The target is a bacterial HAD family phosphatase.

Target sequence: MYKAVLFDFDGIILQSAGTHARIWKEILLNEFDLEIDARDIYLDEGRPTTDIALSIFKKYNLEISHEEAHRIAEKKQAAYFNAKTPDFYPEAPGVVEYLKEKGILTAVVTGTRRANIDRVLTPHIKGLFNDFITAERYTNGKPHPEPFLNGAKHLGVDPQESIVVENAPLGVRAAKAAGAHVIAVCTTLSAEDLHEADEILPDFHALQVRFRELFD

Starting binder sequence: SVSEEERQELLRKIERALASNTGDDEESKRANKYAEKLRRAAEAYDANSAQLRMKLFVALQQFLQNADIDSPEFKELRSEAERLLRKLRQ

Predicted starting complex, target first:
């Protein structure tokens, strides 16, 4: 039935959600004495970085110009690029290797820039995926369906023949809008936050079991 | 922009408000917390720095949202904060 799996990167392949949240918290505290909850960042994962800044200020009922949101976003992107590289989820390479062995096409579909991907990719990990749809490769980011539509197109499959693996509400919405089957994994947020997904799994072990059910 | 005279007047009003609000209840503590944040932004203010103008702009908003104590000192400070916020929007 399914021919492809499209993976989010941050919070699915890479244990990066905490790093993103920490950097946002540091910048907003240092610049504005603004204390935010890490949950505010987790809920916005997948948005373009300037839009995350705008969303945070809106959540706290604070005015900000687009120019200042852009400046803050640029500062955040530079800080993330220079931060210690997060680790992969230990199960993630094995899941992708399994899919490759079963002849299932795979891609990363992410709101992050290619440079961030290239920092963490080894030749082995790069070789596990058929393609990488990064922020530079689309105009309209999550929750717009374009990133996942691009992923399916570049793999040569119909979106309805694709499974999307996501950990964030905006990514779930994007994938549903693309017409893909959405499996959410609670690596960062709870099942309640991910309720729009077609399936919600607690962790990578459950994902491995589910893929064996689908592809064995 | 906020003038040096306006900055100093804001600082004086903050000092009066903090001195007048000695309660230990959560509302009084929160009001003082945001008055202190406003003080830091006013102390750092530089009309020639976009970042420091934005810092004061955000601090004024946070104060107005979180520091609504029914006292003459806080009412006077809130009125000045509202005036300066409108000024900084342009």

All structures and binding changes described here are computational predictions, not laboratory measurements.

Following mutation of Arg40 to Val and Ala50 to Leu, the binder is predicted to bind far more weakly than the starting design, which remains the baseline. Arg40, on helix 2, forms a salt bridge with target Asp33 that the short, uncharged valine cannot make, and Leu50, on helix 3, only grazes target Glu68. Binder Lys37 picks up a bridge to Asp33, but other contacts disappear, including the bridge from binder Lys33 to target Glu35.

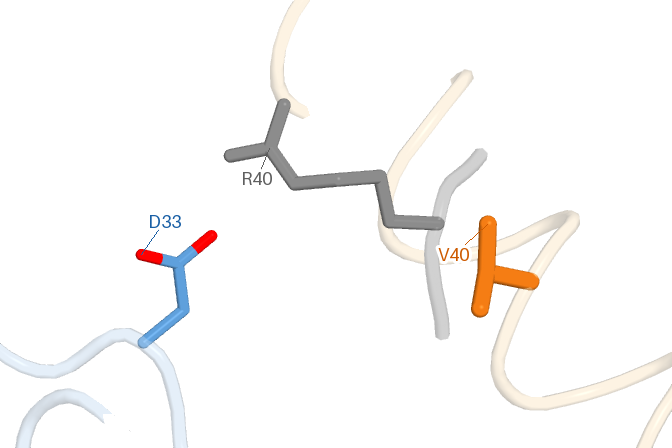
Arg40 to Val beside target Asp33, with the old side chain in gray, the new one in orange and the target residue in blue. Dashes in these pictures mark polar contacts in a single prediction; the description keeps to bonds found in a majority of the models.

In the design with Lys33 to Arg and Lys37 to Arg, both on helix 2, the modelled hold on the target is essentially unchanged. Position 33 gives up its salt bridge to target Glu35, while Arg37 forms one and preserves the contacts with target Asp33. One bridge may simply substitute for the other. Neither mutation is kept.

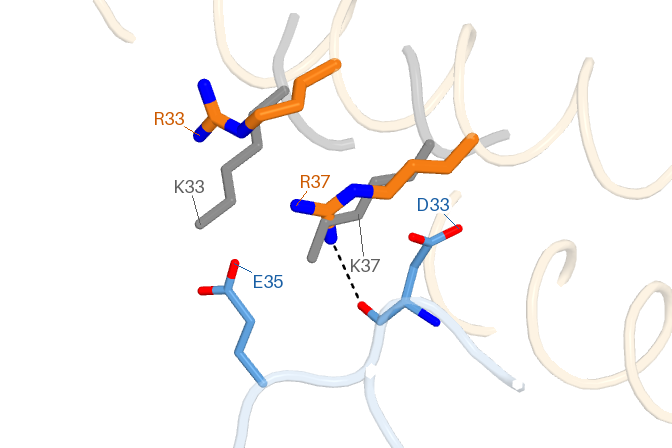
Lys37 to Arg and Lys33 to Arg, with target Asp33 and Glu35.

The predicted effect of Lys33 to Asp with Gln62 to Trp is to reduce binding, so the baseline stands. The new aspartate has the same charge as target Glu35, and that salt bridge is lost. On helix 3, Trp62 lies against target Leu34, Tyr60 and Leu62 but lacks glutamine's hydrogen bond to the backbone of target Phe32. The wider nonpolar contact apparently fails to offset the polar losses.

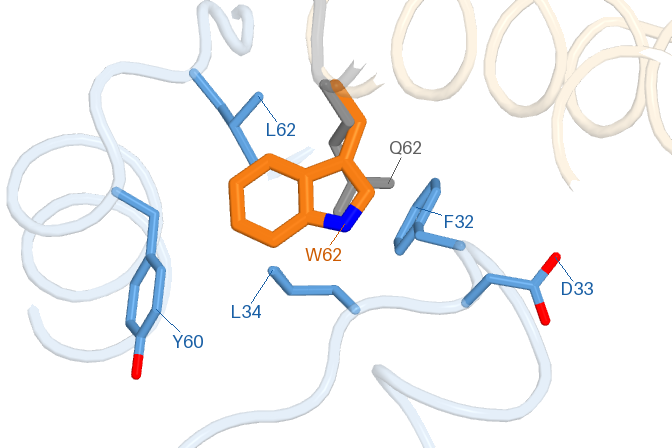
Gln62 to Trp among target Phe32, Leu34, Tyr60 and Leu62.

After Gln61 to Lys and Arg89 to Asn, computed binding is far weaker, and both are discarded. In the baseline, Gln61 on helix 3 hydrogen-bonds to the backbone of target Glu63, while Arg89 on helix 4 pairs with its carboxylate. The variant cannot be placed reliably on the target, so disruption around Glu63 is only an inference.

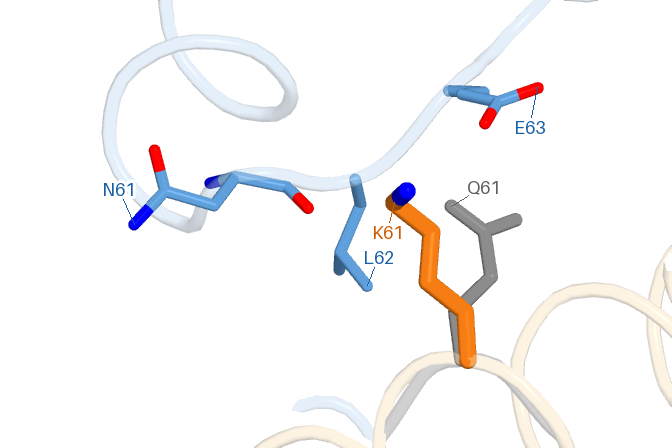
Gln61 to Lys, laid onto the earlier design's pose, with target Asn61, Leu62 and Glu63.

With Gln62 to Lys and Arg89 to Met, the binder's expected hold is far weaker, leaving the baseline in place. Methionine has no charge to offer target Glu63, and lysine puts a charge where glutamine meets target Leu62 and the backbone of target Phe32. Either could be costly, but the bound arrangement is too uncertain to assign new contacts.

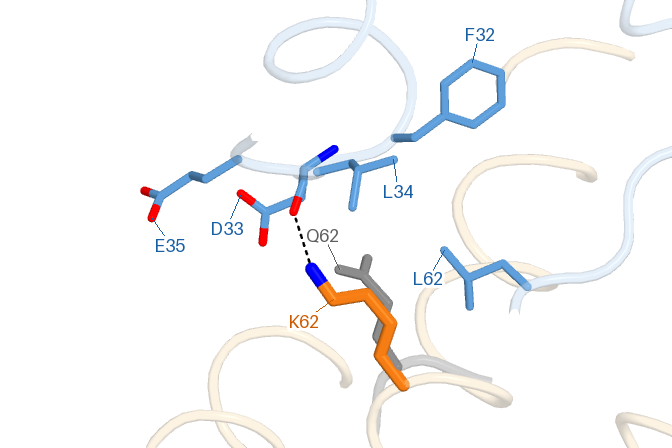
Gln62 to Lys near target Phe32, Leu34 and Leu62.

Mutating Met54 to Phe and Gln65 to Arg, both on helix 3, reduces predicted binding, and neither is retained. Phe54 keeps methionine's contacts with target Phe32, Ile64 and Glu68 and also reaches target Phe57. Arg65 still touches target Asn61 but loses the hydrogen bond to its backbone. The cost may lie in that bond or in the rigid ring at position 54.

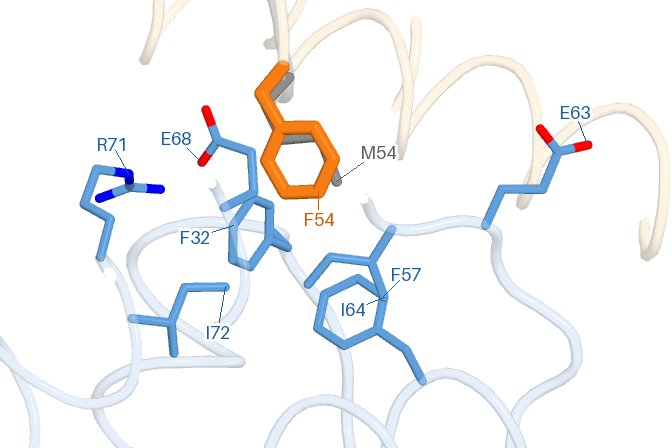
Met54 to Phe among target Phe32, Phe57, Ile64 and Glu68.

Following Gln51 to Ser and Met54 to Gln, the binder is predicted to bind more strongly, and this design becomes the baseline. On helix 3, Gln51 rests against target Arg71, whereas Ser51 hydrogen-bonds to target Glu68. Gln54 stays against Glu68 and trades methionine's contacts with target Phe32 and Ile64 for a hydrogen bond to the backbone of target Ser65. Binder Lys55 also settles against target Glu31. This partly polar patch seems to suit hydrogen-bonding side chains, although neither mutation can be credited separately.

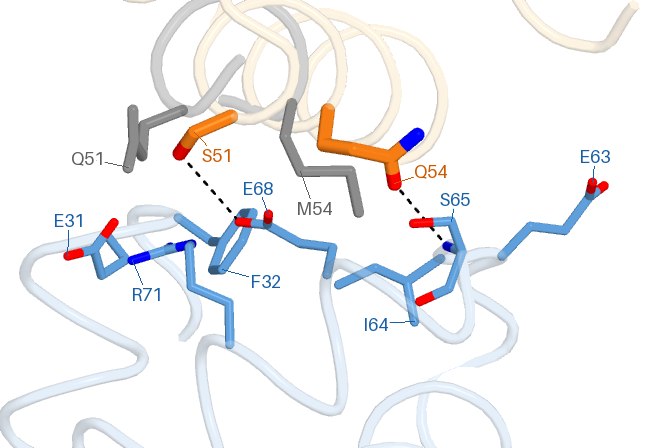
Met54 to Gln and Gln51 to Ser, with target Phe32, Ile64, Ser65, Glu68 and Arg71.

In the design with Gln62 to His and Arg89 to Lys, the modelled hold is weaker than the new baseline's, and both are dropped. His62 keeps the contact with target Leu62 and adds target Leu34, while Lys89 preserves the salt bridge to target Glu63. Binder Gln65 loses its packing against target Asn61, but the contacts do not clearly explain the decline.

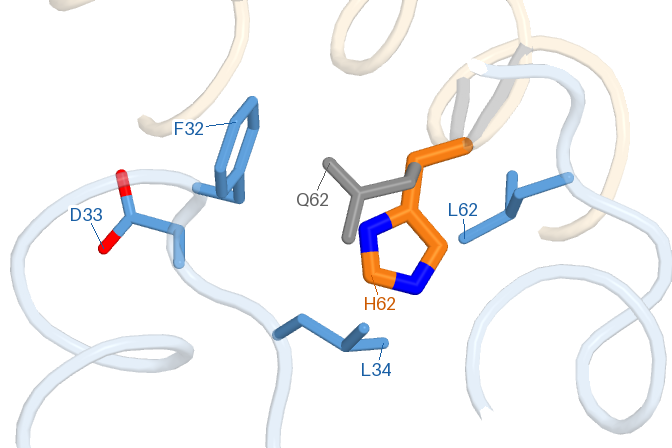
Gln62 to His, with target Phe32, Asp33, Leu34 and Leu62.

The computed effect of Arg40 to Glu with Phe57 to Ile is to reduce binding, so the baseline stays. Glu40 replaces the salt bridge to target Asp33 with a nearby like charge, which probably repels it. On helix 3, Ile57 scarcely reaches target Glu63, where the phenylalanine ring rests in the baseline. Binder Gln54 gains contacts, but binder Lys33 loses its bridge to target Glu35 and binder Lys37 its bond to the Asp33 backbone.

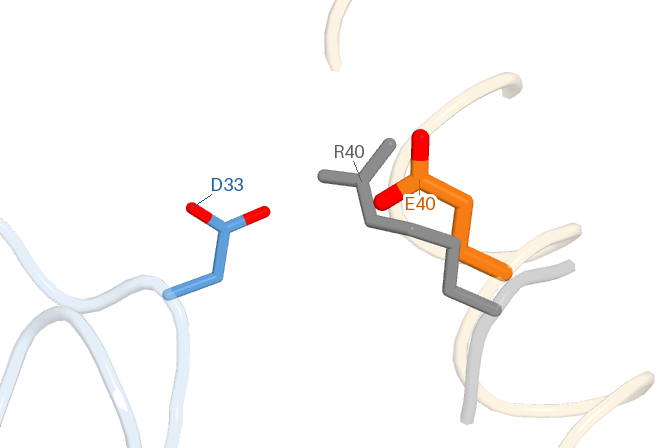
Arg40 to Glu beside target Asp33.

After Arg40 to Asn and Gln62 to Trp, predicted binding is far weaker, and neither is carried forward. Short, neutral Asn40 only brushes target Asp33, with no salt bridge. Trp62 again extends from target Leu62 to Leu34 and Tyr60, while binder Lys55 comes away from target Glu31. As before, added aromatic contact does not appear to compensate for a lost charge pair.

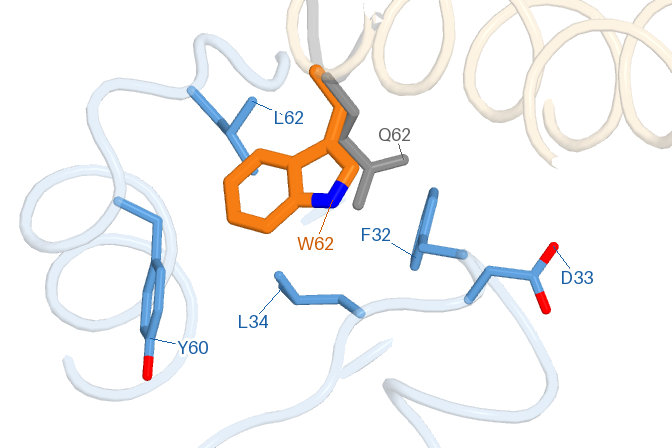
Gln62 to Trp, with target Phe32, Asp33, Leu34, Tyr60 and Leu62.

With Phe57 to Leu and Arg89 to His, the binder's expected hold is about the same, and the baseline is retained. Leu57 loses most of the ring's contact with target Glu63, but His89 sits against that glutamate and hydrogen-bonds to it in place of the salt bridge. Binder Gln54 gains a bond to the Glu63 backbone, and binder Lys37 a bridge to target Glu35. These gains plausibly balance the losses.

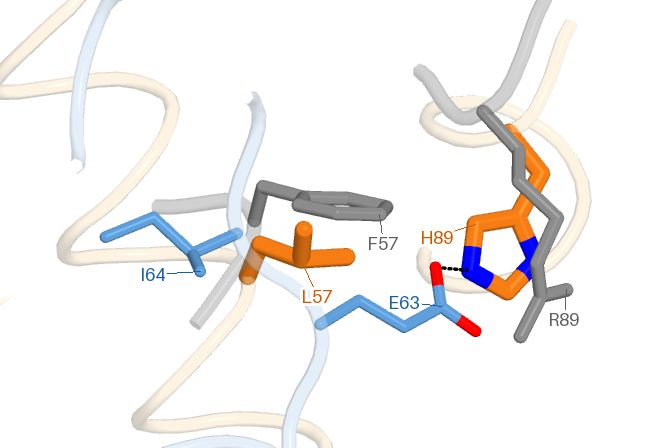
Arg89 to His and Phe57 to Leu, with target Glu63 and Ile64.

Mutating Lys33 to Asn and Gln65 to Thr greatly reduces modelled binding, and both are rejected. Neither shorter side chain keeps a stable contact, so the salt bridge to target Glu35 and the hydrogen bond to the backbone of target Asn61 both vanish. Binder Gln54 also loses its bond to target Ser65. Removing polar links at separate sites may account for the size of the drop.

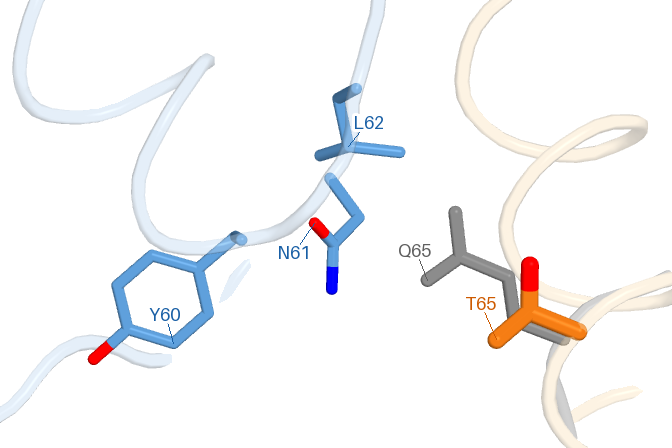
Gln65 to Thr near target Tyr60, Asn61 and Leu62.

Following Lys33 to Tyr and Phe57 to Glu, the binder is predicted to bind far more weakly, and the baseline stands. No dependable bound structure emerges. Judging from the baseline, tyrosine removes the charge that pairs with target Glu35, and Glu57 would bring a negative charge up to target Glu63, both likely unfavorable on this acidic surface.

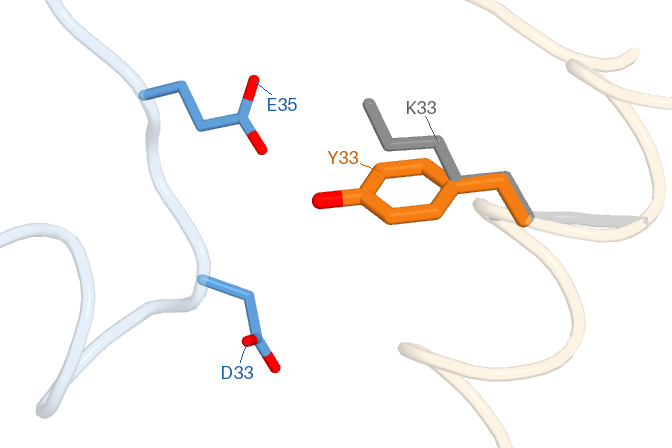
Lys33 to Tyr, laid onto the earlier design's pose, with target Asp33 and Glu35.

In the design with Ser51 to Asn and Gln61 to Arg, the computed hold is far weaker, and neither is kept. The mutations replace the serine bonded to target Glu68 and the glutamine fitted against target Leu62 and Glu63. As with lysine at binder position 61, the binder's placement becomes uncertain. This suggests that a long, positive side chain fits poorly there, though both designs carry a second mutation.

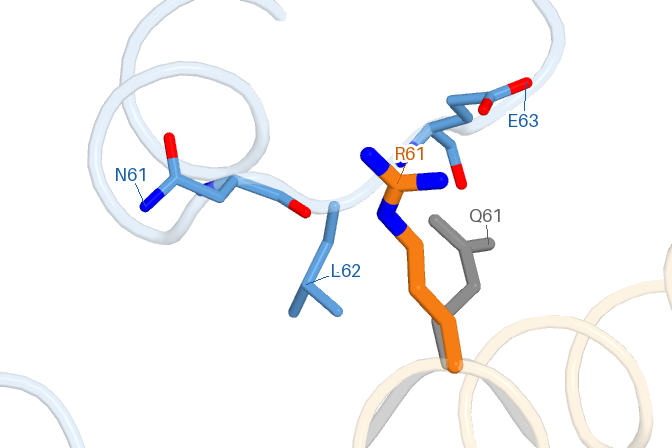
Gln61 to Arg, laid onto the earlier design's pose, with target Asn61, Leu62 and Glu63.

The predicted effect of Glu27 to Ala with Lys55 to Arg is to improve binding, and both enter the baseline. Arg55, on helix 3, keeps lysine's contacts with target Glu31 and Phe32, adding a hydrogen bond to the Glu31 backbone and a salt bridge to target Asp33. Its broad guanidinium group is well suited to serving several acceptors at once. Position 27, on helix 2, has no lasting target contact in either form, but removing its negative charge could also help near an acidic surface.

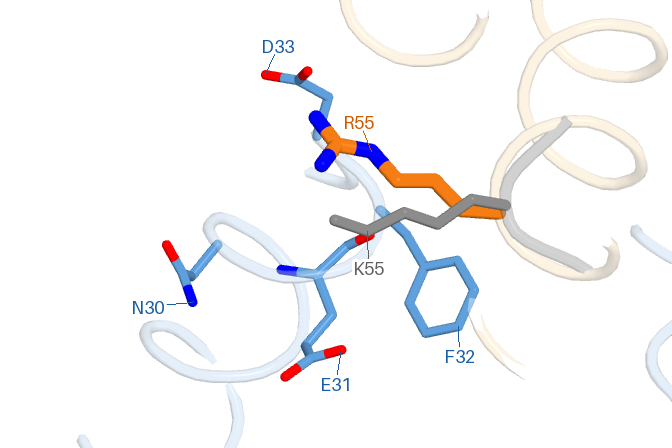
Lys55 to Arg, with target Asn30, Glu31, Phe32 and Asp33.

The best design overall carries Glu27 to Ala, Gln51 to Ser, Met54 to Gln and Lys55 to Arg. It is predicted to bind far more strongly than the starting binder, with a confidently modelled interface.

Final binder sequence: SVSEEERQELLRKIERALASNTGDDEASKRANKYAEKLRRAAEAYDANSASLRQRLFVALQQFLQNADIDSPEFKELRSEAERLLRKLRQ

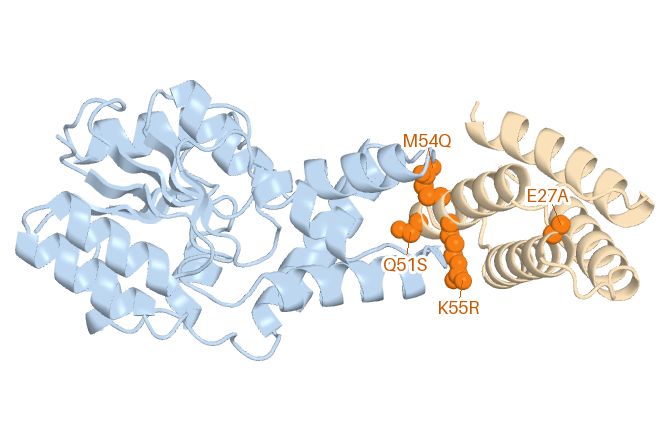
The whole final complex, with the target in pale blue, the binder in pale orange and the side chains that differ from the start as orange spheres.

For this target, the predictions favor positive side chains facing its acidic loops: binder Arg40 and Arg55 at target Asp33, binder Lys33 and Lys37 at target Glu35, and binder Arg89 at target Glu63. Along helix 3 they favor neutral hydrogen-bonding residues, with Ser51 engaging target Glu68 and Arg71, and Gln54, Gln61, Gln62 and Gln65 reaching the target backbone at Ser65, Glu63, Phe32 and Asn61, respectively. Binder Val58 supplies nonpolar contact with target Phe32 and Phe57, while the binder's own Phe57 rests on target Glu63. Leucine at binder position 57 is tolerated together with histidine at 89.

Because the mutations come in pairs, individual preferences remain inferences. The predictions argue against removing the positive charge at binder position 40, leaving target Glu35 unpaired, or placing acidic residues opposite the target's carboxylates. They also disfavor exchanging the binder's glutamines at 61, 62 and 65 for the basic, aromatic or shorter residues tried there, even when the replacement touches more of the target.